User: What chemical problem does this site pose for an antibody?

Reply: The target, a Pseudomonadota protein of the glyoxalase/bleomycin resistance protein/dioxygenase superfamily, presents strands where acidic side chains, arginines and exposed backbone lie close together. A binder must accommodate both charges and replace the hydrogen bonds to water that it displaces. Every structure and binding effect discussed here is computed, not measured.

User: The target sequence is: MAETTGLNHLGLAVRDLAQTTAFFTDALGFDEIGRDETYPRTTVTDGTVRLTLWQTDAGAAAFDRRANIGLHHLALTVPSEAALMAIAQKLSATPGVRIAFMPEPMGAGPRKHMMLHEPGGIRIELVWPGA

The starting Fv, with heavy (HC) and light (LC) chains each numbered sequentially, is: VH: EVQLVESGGGLIQPGGSLRLSCAASGLTLSKYAISWVRQAPGKGLEWVSVIQRAGKTFYADSVKGRFTISRDNSKNTLYLQMNSLRAEDTAVYYCARLISGDDSWGQGTLVTVSS VL: DIQMTQSPSSLSASVGDRVTITCQASQDIDIYLNWYQQKPGKAPKLLIYDISKLKTGVPSRFSGSGSGTDFTFTISSLQPEDIATYYCQQNDVNQTTFGQGTRLEIK

A model of the two together, with the target as the first chain:
């Protein structure tokens, strides 16, 4: 049996705290629930997933899933196929977001997903699990 | 420069209804989760309800089914519709943005439920 | 629902005394435990957030500690202006819960 029972939260180092916070709040509808004044951090949630976003020092290396040990991507669940299609259209028009691929089937089943990089470069997957 | 100003409190009989308003300036309410918190005379703080950025709402068990939180984004105003009021709902009602590390509170509006 | 049990309910102390207030959560609340000061006729004022972090402008005589379910608020040397009621508060994903409060008076 596993010694842990789930993800408590995920901390992300971000180049521009305000920019990446706005991506989660404005583009994905997350709520901001915490701030730290001294080591700049915001905490955002969609009610299920809790993310802490931590401002890096100036000159931090860019996100690079192939060159830097750490995060390859973060996958978040969306509630419906219609929601996935709507957010894909919104994100295509969102400055600084780079779409890696638009919604497509995930394997042979009913699931669909898309992949993007938020304005700070972090790779994010959105998944509709097919229900 | 953030200001939250509650209004709509007053005296009401048990079983009655009342709608509270919270007007915001210096803060766009639709960008944040905003709560109602109440305090009965001489008693402690009690969280009542929240409306989240995406519009999802949650309520304390003591008010669930009787109170409804809502907002009008065009007026930058939060509401609390209170139905089937009881004596134990007598309190000062605050609206608040409760972010750990940076919160904002109104001055409160008094609701008195008495025969 | 998470319940916050705060003690004592009231406390009298002399200027210069060390004051300790405790708060116990009914389940583990991670780091999202805050402490508020409230003076009569005023809205609550945030003093300490995330268990132990002082809000900007809050005097260093105030401190917080704890983990899991057990948390402590301390005033290292009580001052006359510290007369108030103090509340612990948890700020979780879908709700907020306050402790019952501790009324602090100066002897």
């Amino acid at each position: 049996m596993a010694e842990t029972t789930g993800l408590n939260h995920l901390g992300l180092a971000v180049r521009d705290l305000a920019q990446t916070t706005a991506f989660f709040t404005d583009a994905l509808g997350f709520d901001e629930i915490g701030r730290d004044e001294t080591y700049p951090r915001t905490t955002v949630t969609d009610g299920t997933v809790r993310l802490t976003l931590w401002q890096t020092d100036a000159g931090a290396a860019a996100f690079d899933r192939r060159a830097n040990i750490g995060l390859h991507h973060l996958a978040l669940t969306v509630p419906s196929e219609a929601a996935l299609m709507a957010i894909a259209q919104k994100l295509s028009a969102t400055p600084g977001v780079r779409i890696a691929f638009m919604p497509e089937p995930m394997g042979a089943g009913p699931r669909k997903h898309m992949m993007l990089h938020e304005p700070g470069g972090i790779r994010i997957e959105l998944v509709w699990p097919g229900a | 420069e953030v200001q939250l100003v509650e209004s709509g409190g007053g005296l009401i009989q048990p079983g009655g209804s009342l709608r509270l308003s919270c007007a915001a300036s210096g803060l766009t309410l639709s960008k944040y989760a905003i709560s109602w918190v109440r305090q009965a005379p001489g008693k402690g703080l009690e969280w009542v309800s929240v409306i989240q950025r995406a519009g999802k709402t949650f309520y304390a068990d003591s008010v669930k089914g009787r109170f409804t939180i809502s907002r009008d984004n065009s007026k930058n105003t939060l509401y609390l519709q209170m139905n089937s009021l009881r004596a134990e709902d007598t309190a000062v009602y605050y609206c608040a943005r409760l972010i750990s590390g940076d919160d904002s509170w109104g001055q409160g509006t008094l609701v008195t439920v008495s025969s | 629902d998470i319940q916050m049990t705060q003690s004592p309910s009231s406390l009298s102390a002399s200027v210069g005394d060390r004051v300790t207030i405790t708060c116990q959560a009914s389940q583990d609340i991670d780091i999202y435990l805050n402490w508020y000061q409230q003076k009569p006729g005023k809205a609550p004022k945030l003093l300490i957030y995330d268990i132990s972090k002082l809000k900007t402008g809050v005097p260093s005589r105030f401190s917080g500690s704890g983990s899991g379910t057990d948390f402590t608020f301390t005033i290292s040397s009580l001052q006359p202006e510290d007369i108030a009621t103090y509340y612990c508060q948890q700020n979780d994903v879908n709700q907020t819960t306050f402790g019952q409060g501790t009324r602090l008076e100066i002897k």

What happens in the first round, with HC G101L and LC Y49F?

Reply: The pair is predicted to be very damaging. In the starting baseline, HC G101 grazes target R35 and E37, while LC Y49 hydrogen-bonds to target D36. The mutant has no reliable pose. Leucine may crowd the loop and phenylalanine lacks the hydroxyl, but their effects cannot be separated.

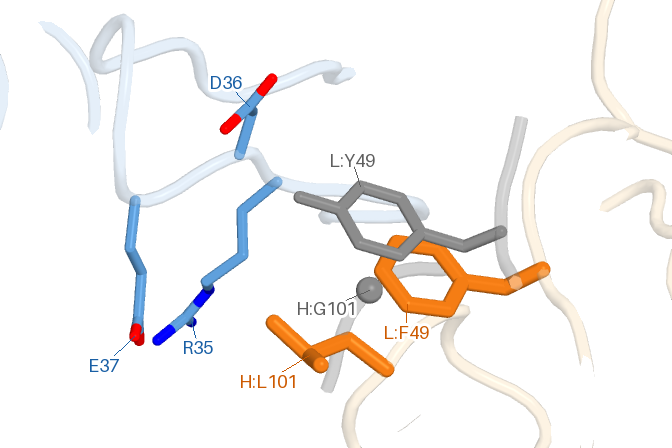
HC G101L and LC Y49F near target R35, D36 and E37, with old side chains gray, new ones orange and target residues blue. Each close-up shows one of several predicted models, with close polar atoms joined by dashes; the text goes by what most predictions agree on, which may be fewer bonds.

User: What about HC D102Y with LC Y32W?

Reply: These are expected to hurt. HC D102 forms a salt bridge with target R35, and LC Y32 rests against target T43 and R50. With both replaced, the binder cannot be placed confidently. Lost charge pairing or added bulk could be responsible.

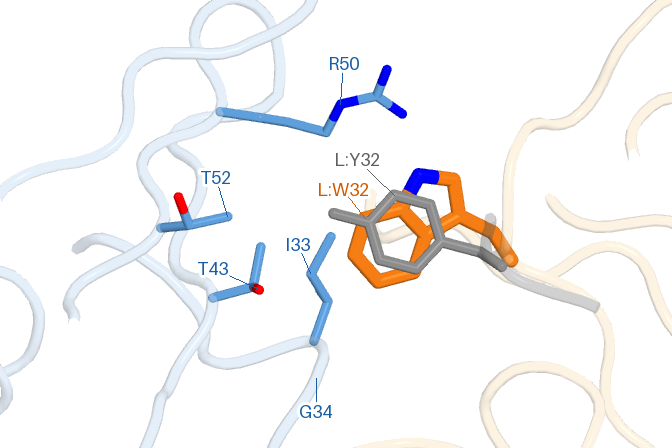
LC Y32W near target I33, T43 and R50.

User: And HC Q52K with LC D30Y?

Reply: The calculation favors this pair, which becomes the baseline. HC position 52, in CDR-H2, still lies against target D31, now with a complementary charge, and HC A33 joins that contact. In CDR-L1, LC Y30 trades the aspartate's salt bridge with target R50 for packing and a hydrogen bond with target H9. Either mutation may supply the gain.

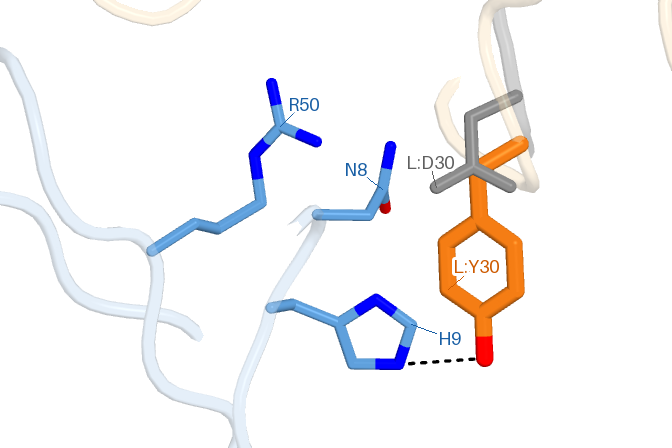
LC D30Y near target N8, H9 and R50.

User: How does LC Y32T fare alone?

Reply: It is predicted to be tolerated, with no real gain, so the baseline stays. The tyrosine's packing on target T43 and R50 gives way to a faint touch on target I33. LC Y30 now leans on target R50, which may compensate.

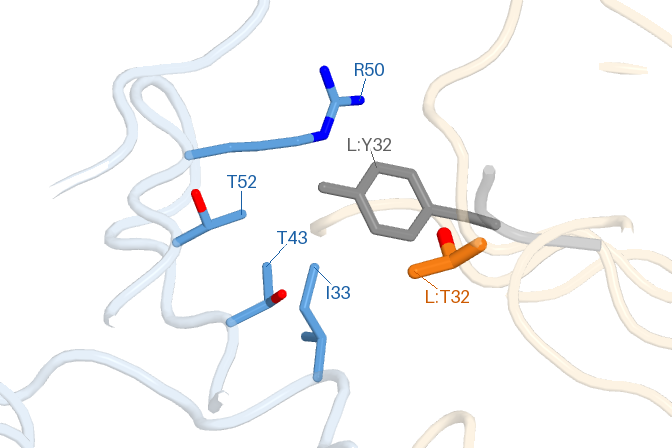
LC Y32T near target I33, T43 and R50.

User: What does LC Q95R do?

Reply: It is computed to be favorable and is carried forward. Neither side chain at this CDR-L3 position holds a steady target contact. LC V93 gains packing on target R50, while HC A33 leaves target D31, and LC K55 and T56 leave target E37. The effect may be indirect, as the contacts do not clearly explain it.

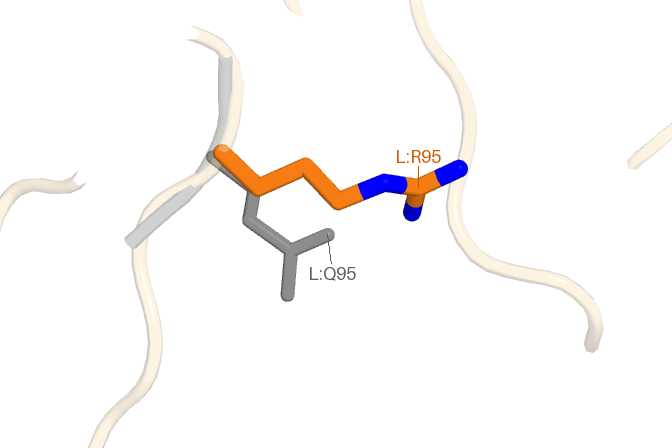
LC Q95R, with no target residue close enough to draw.

User: And HC A54H with HC I99W?

Reply: This combination is strongly disfavored by the calculation. HC A54 only brushes target G29, whereas HC I99 in CDR-H3 fits against target E32, G34 and R35. No dependable pose remains, perhaps because a larger ring cannot fit so near the target's backbone.

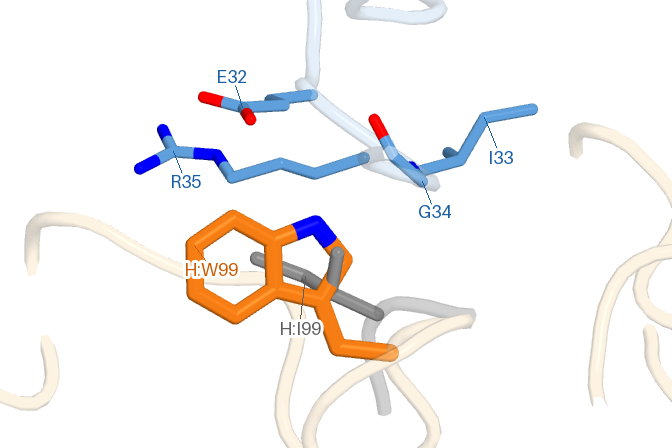
HC I99W near target E32, G34 and R35.

User: What comes of LC Y30F with LC V93P?

Reply: They are predicted to be very harmful. LC F30 still packs on target H9 but cannot hydrogen-bond to it. Where valine covers target T45, G47 and R50, LC P93 meets target I33 and T45, and LC D92 loses its salt bridge with target R50. The missing hydroxyl and a reshaped CDR-L3 are both plausible causes.

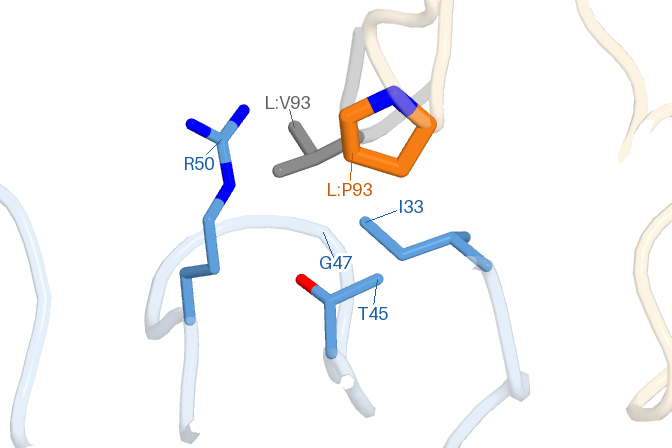
LC V93P near target I33, T45, G47 and R50.

User: How about HC R53L with LC I31G?

Reply: Expect these to hurt badly. HC R53 makes a salt bridge with target D26, hydrogen-bonds to the backbone of target T25, and bonds through its own backbone to target D31. LC I31 merely skims target R41. The mutant has no trustworthy pose. Leucine cannot supply arginine's polar contacts, though glycine may also loosen CDR-L1.

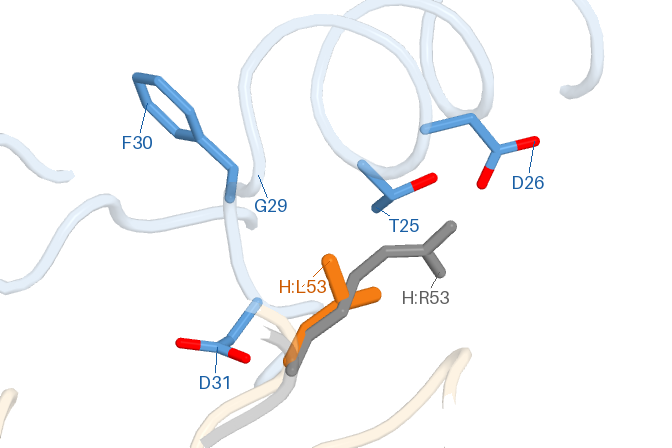
HC R53L near target T25, D26 and D31.

User: What of HC K52R with LC Y49L?

Reply: The result is computed to be highly unfavorable. HC R52 keeps the salt bridge that lysine makes with target D31 in this baseline and adds a hydrogen bond to the backbone of target D46. LC position 49, a framework site, loses its faint contact with target D36. Meanwhile LC V93 and N94 release target G47, and LC V93 also leaves target R50, which may outweigh the new bond.

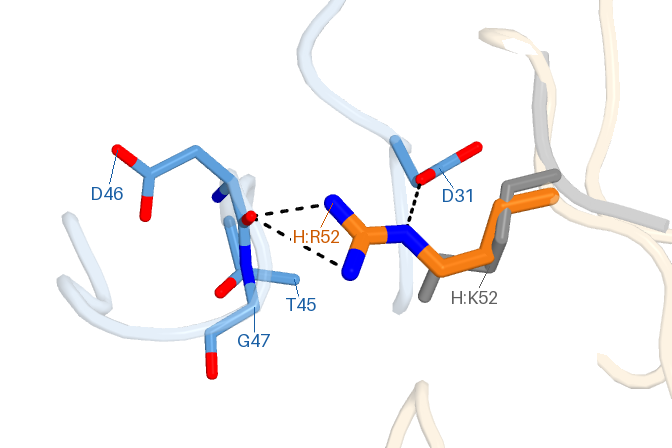
HC K52R near target D31, D46 and G47.

User: And LC D50I with LC D92G?

Reply: Together they are predicted to be advantageous, and they become the baseline. Two salt bridges go, LC D50's with target R41 and LC D92's with target R50. LC I50 in CDR-L2 instead packs on target D36, and LC G92 just grazes target I33. LC Y30 gains packing on target R50 and a hydrogen bond to target T52, while LC Y32 shifts from target R50 to I33. Removing an acid beside target D36 may help, as may making room for the tyrosines.

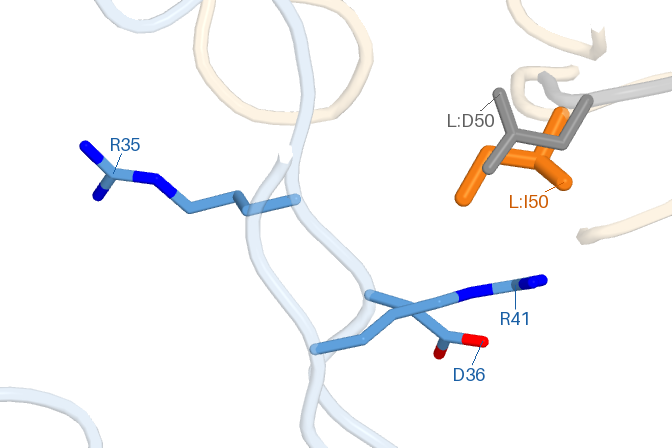
LC D50I near target R35, D36 and R41.

User: What happens with LC I50V and LC G92S?

Reply: The calculation strongly disfavors them. The shorter LC V50 loses the packing on target D36, and LC S92 only brushes target I33 and R50. LC Y30 switches its hydrogen bond from target T52 to H9. Although LC D28 gains a bond to target N8, the HC K52 salt bridge with target D31 and LC V93 packing on target T45 disappear. Small changes seem able to shift the whole fit.

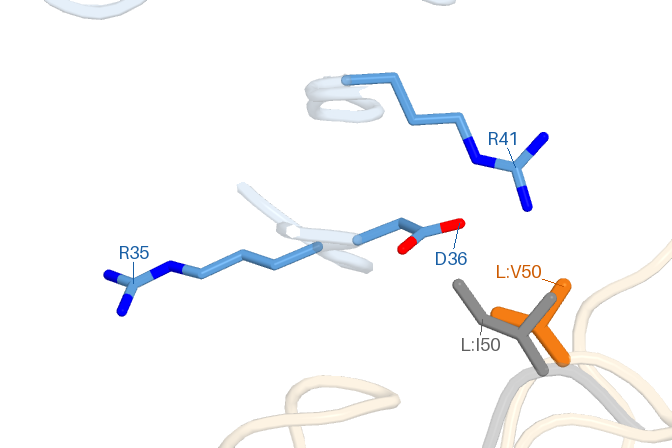
LC I50V near target R35, D36 and R41.

User: How do HC L98V and LC Y49I fare?

Reply: A very damaging effect is predicted. The original residues barely reach the target, and the replacements reach less of it. LC Y30 and Y32 gain contacts with target H9 and R50 respectively, but HC I99 leaves target E32 and G34, and HC S100 loses its backbone bond to target I33. One or both original residues may support CDR-H3's position.

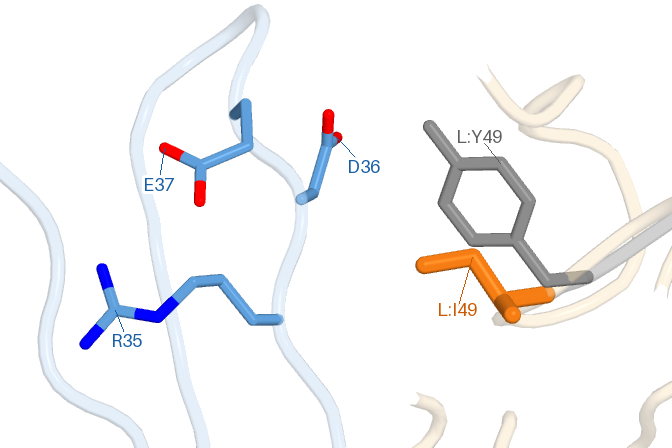
LC Y49I near target R35, D36 and E37.

User: What about LC D28N with LC Y32W?

Reply: These are expected to hurt considerably. LC position 28 loses its light touch on target N8. LC Y32 packs on target I33, G34 and T43 and hydrogen-bonds to T43, whereas tryptophan packs on target T43 and R50 without that bond. LC Y30 moves from target H9, R50 and T52 to N8, suggesting that the larger ring displaces its neighbor.

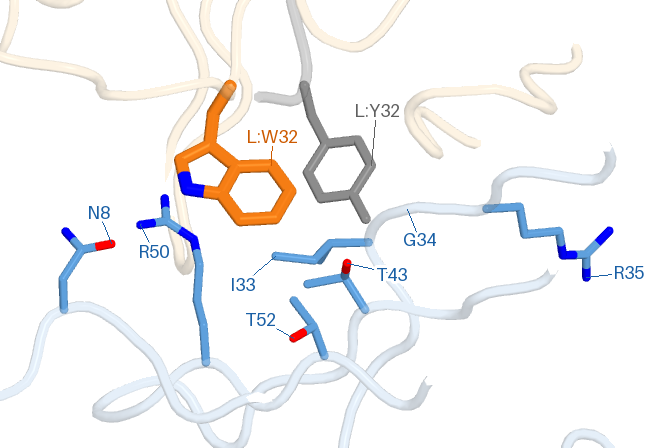
LC Y32W near target N8, I33, T43, R50 and T52.

User: And HC I99T with LC I31L?

Reply: This pair is predicted to be very harmful. HC T99 keeps isoleucine's packing on target E32 and G34, and LC position 31 still skims target R41. The visible loss is the salt bridge from HC D102 to target R35, although the local contacts do not show why it breaks.

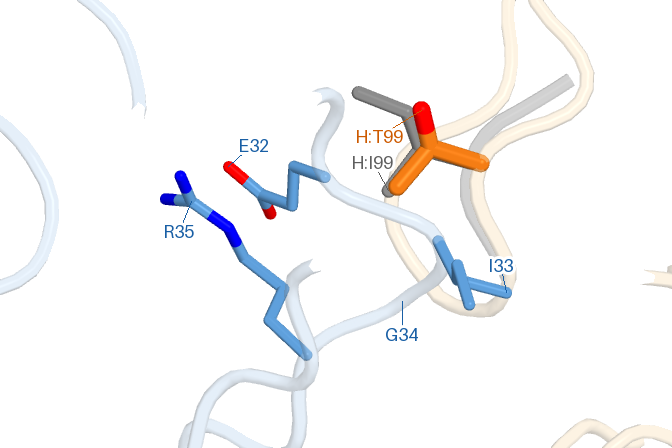
HC I99T near target E32, G34 and R35.

User: Which design comes out best overall?

Reply: The baseline from round ten, carrying HC Q52K and LC D30Y, D50I, D92G and Q95R, is predicted to be far more favorable than the start, with a confidently modelled interface.

Its sequence is: VH: EVQLVESGGGLIQPGGSLRLSCAASGLTLSKYAISWVRQAPGKGLEWVSVIKRAGKTFYADSVKGRFTISRDNSKNTLYLQMNSLRAEDTAVYYCARLISGDDSWGQGTLVTVSS VL: DIQMTQSPSSLSASVGDRVTITCQASQDIYIYLNWYQQKPGKAPKLLIYIISKLKTGVPSRFSGSGSGTDFTFTISSLQPEDIATYYCQQNGVNRTTFGQGTRLEIK

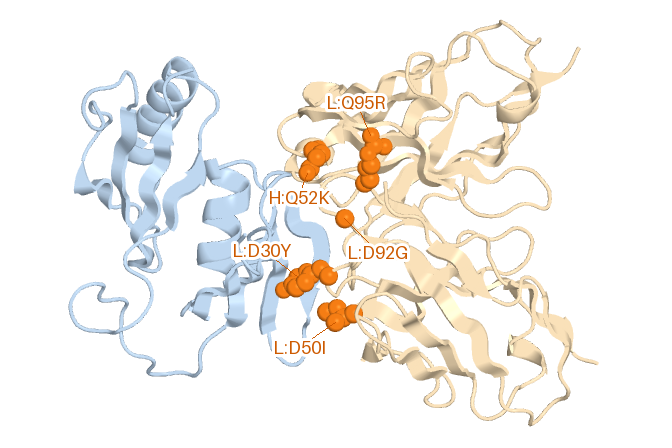
The final complex, with the target pale blue, the binder pale orange and side chains that differ from the start as orange spheres.

User: What does this target want from a binder?

Reply: The predictions favor positive charges facing its acids: HC K52 at target D31, HC R53 at D26 and LC K53 at D36. They also favor keeping the acidic HC D102 against target R35. Along the target's exposed strand, HC I99 provides nonpolar packing and HC S100 pairs with the backbone of target I33 and R35.

On the light chain, they favor tyrosines at 30 and 32 for both packing and hydrogen bonding, isoleucine at 50, glycine at 92, valine at 93 and arginine at 95. The target's R41 and R50 do not appear to need acidic partners.

The predictions argue against extra bulk at HC 99, HC 101 or LC 32, removing charge at HC 53 or 102, and replacing LC Y49, despite its weak final contact. These warnings all rest on paired mutations, so no single position is proven responsible.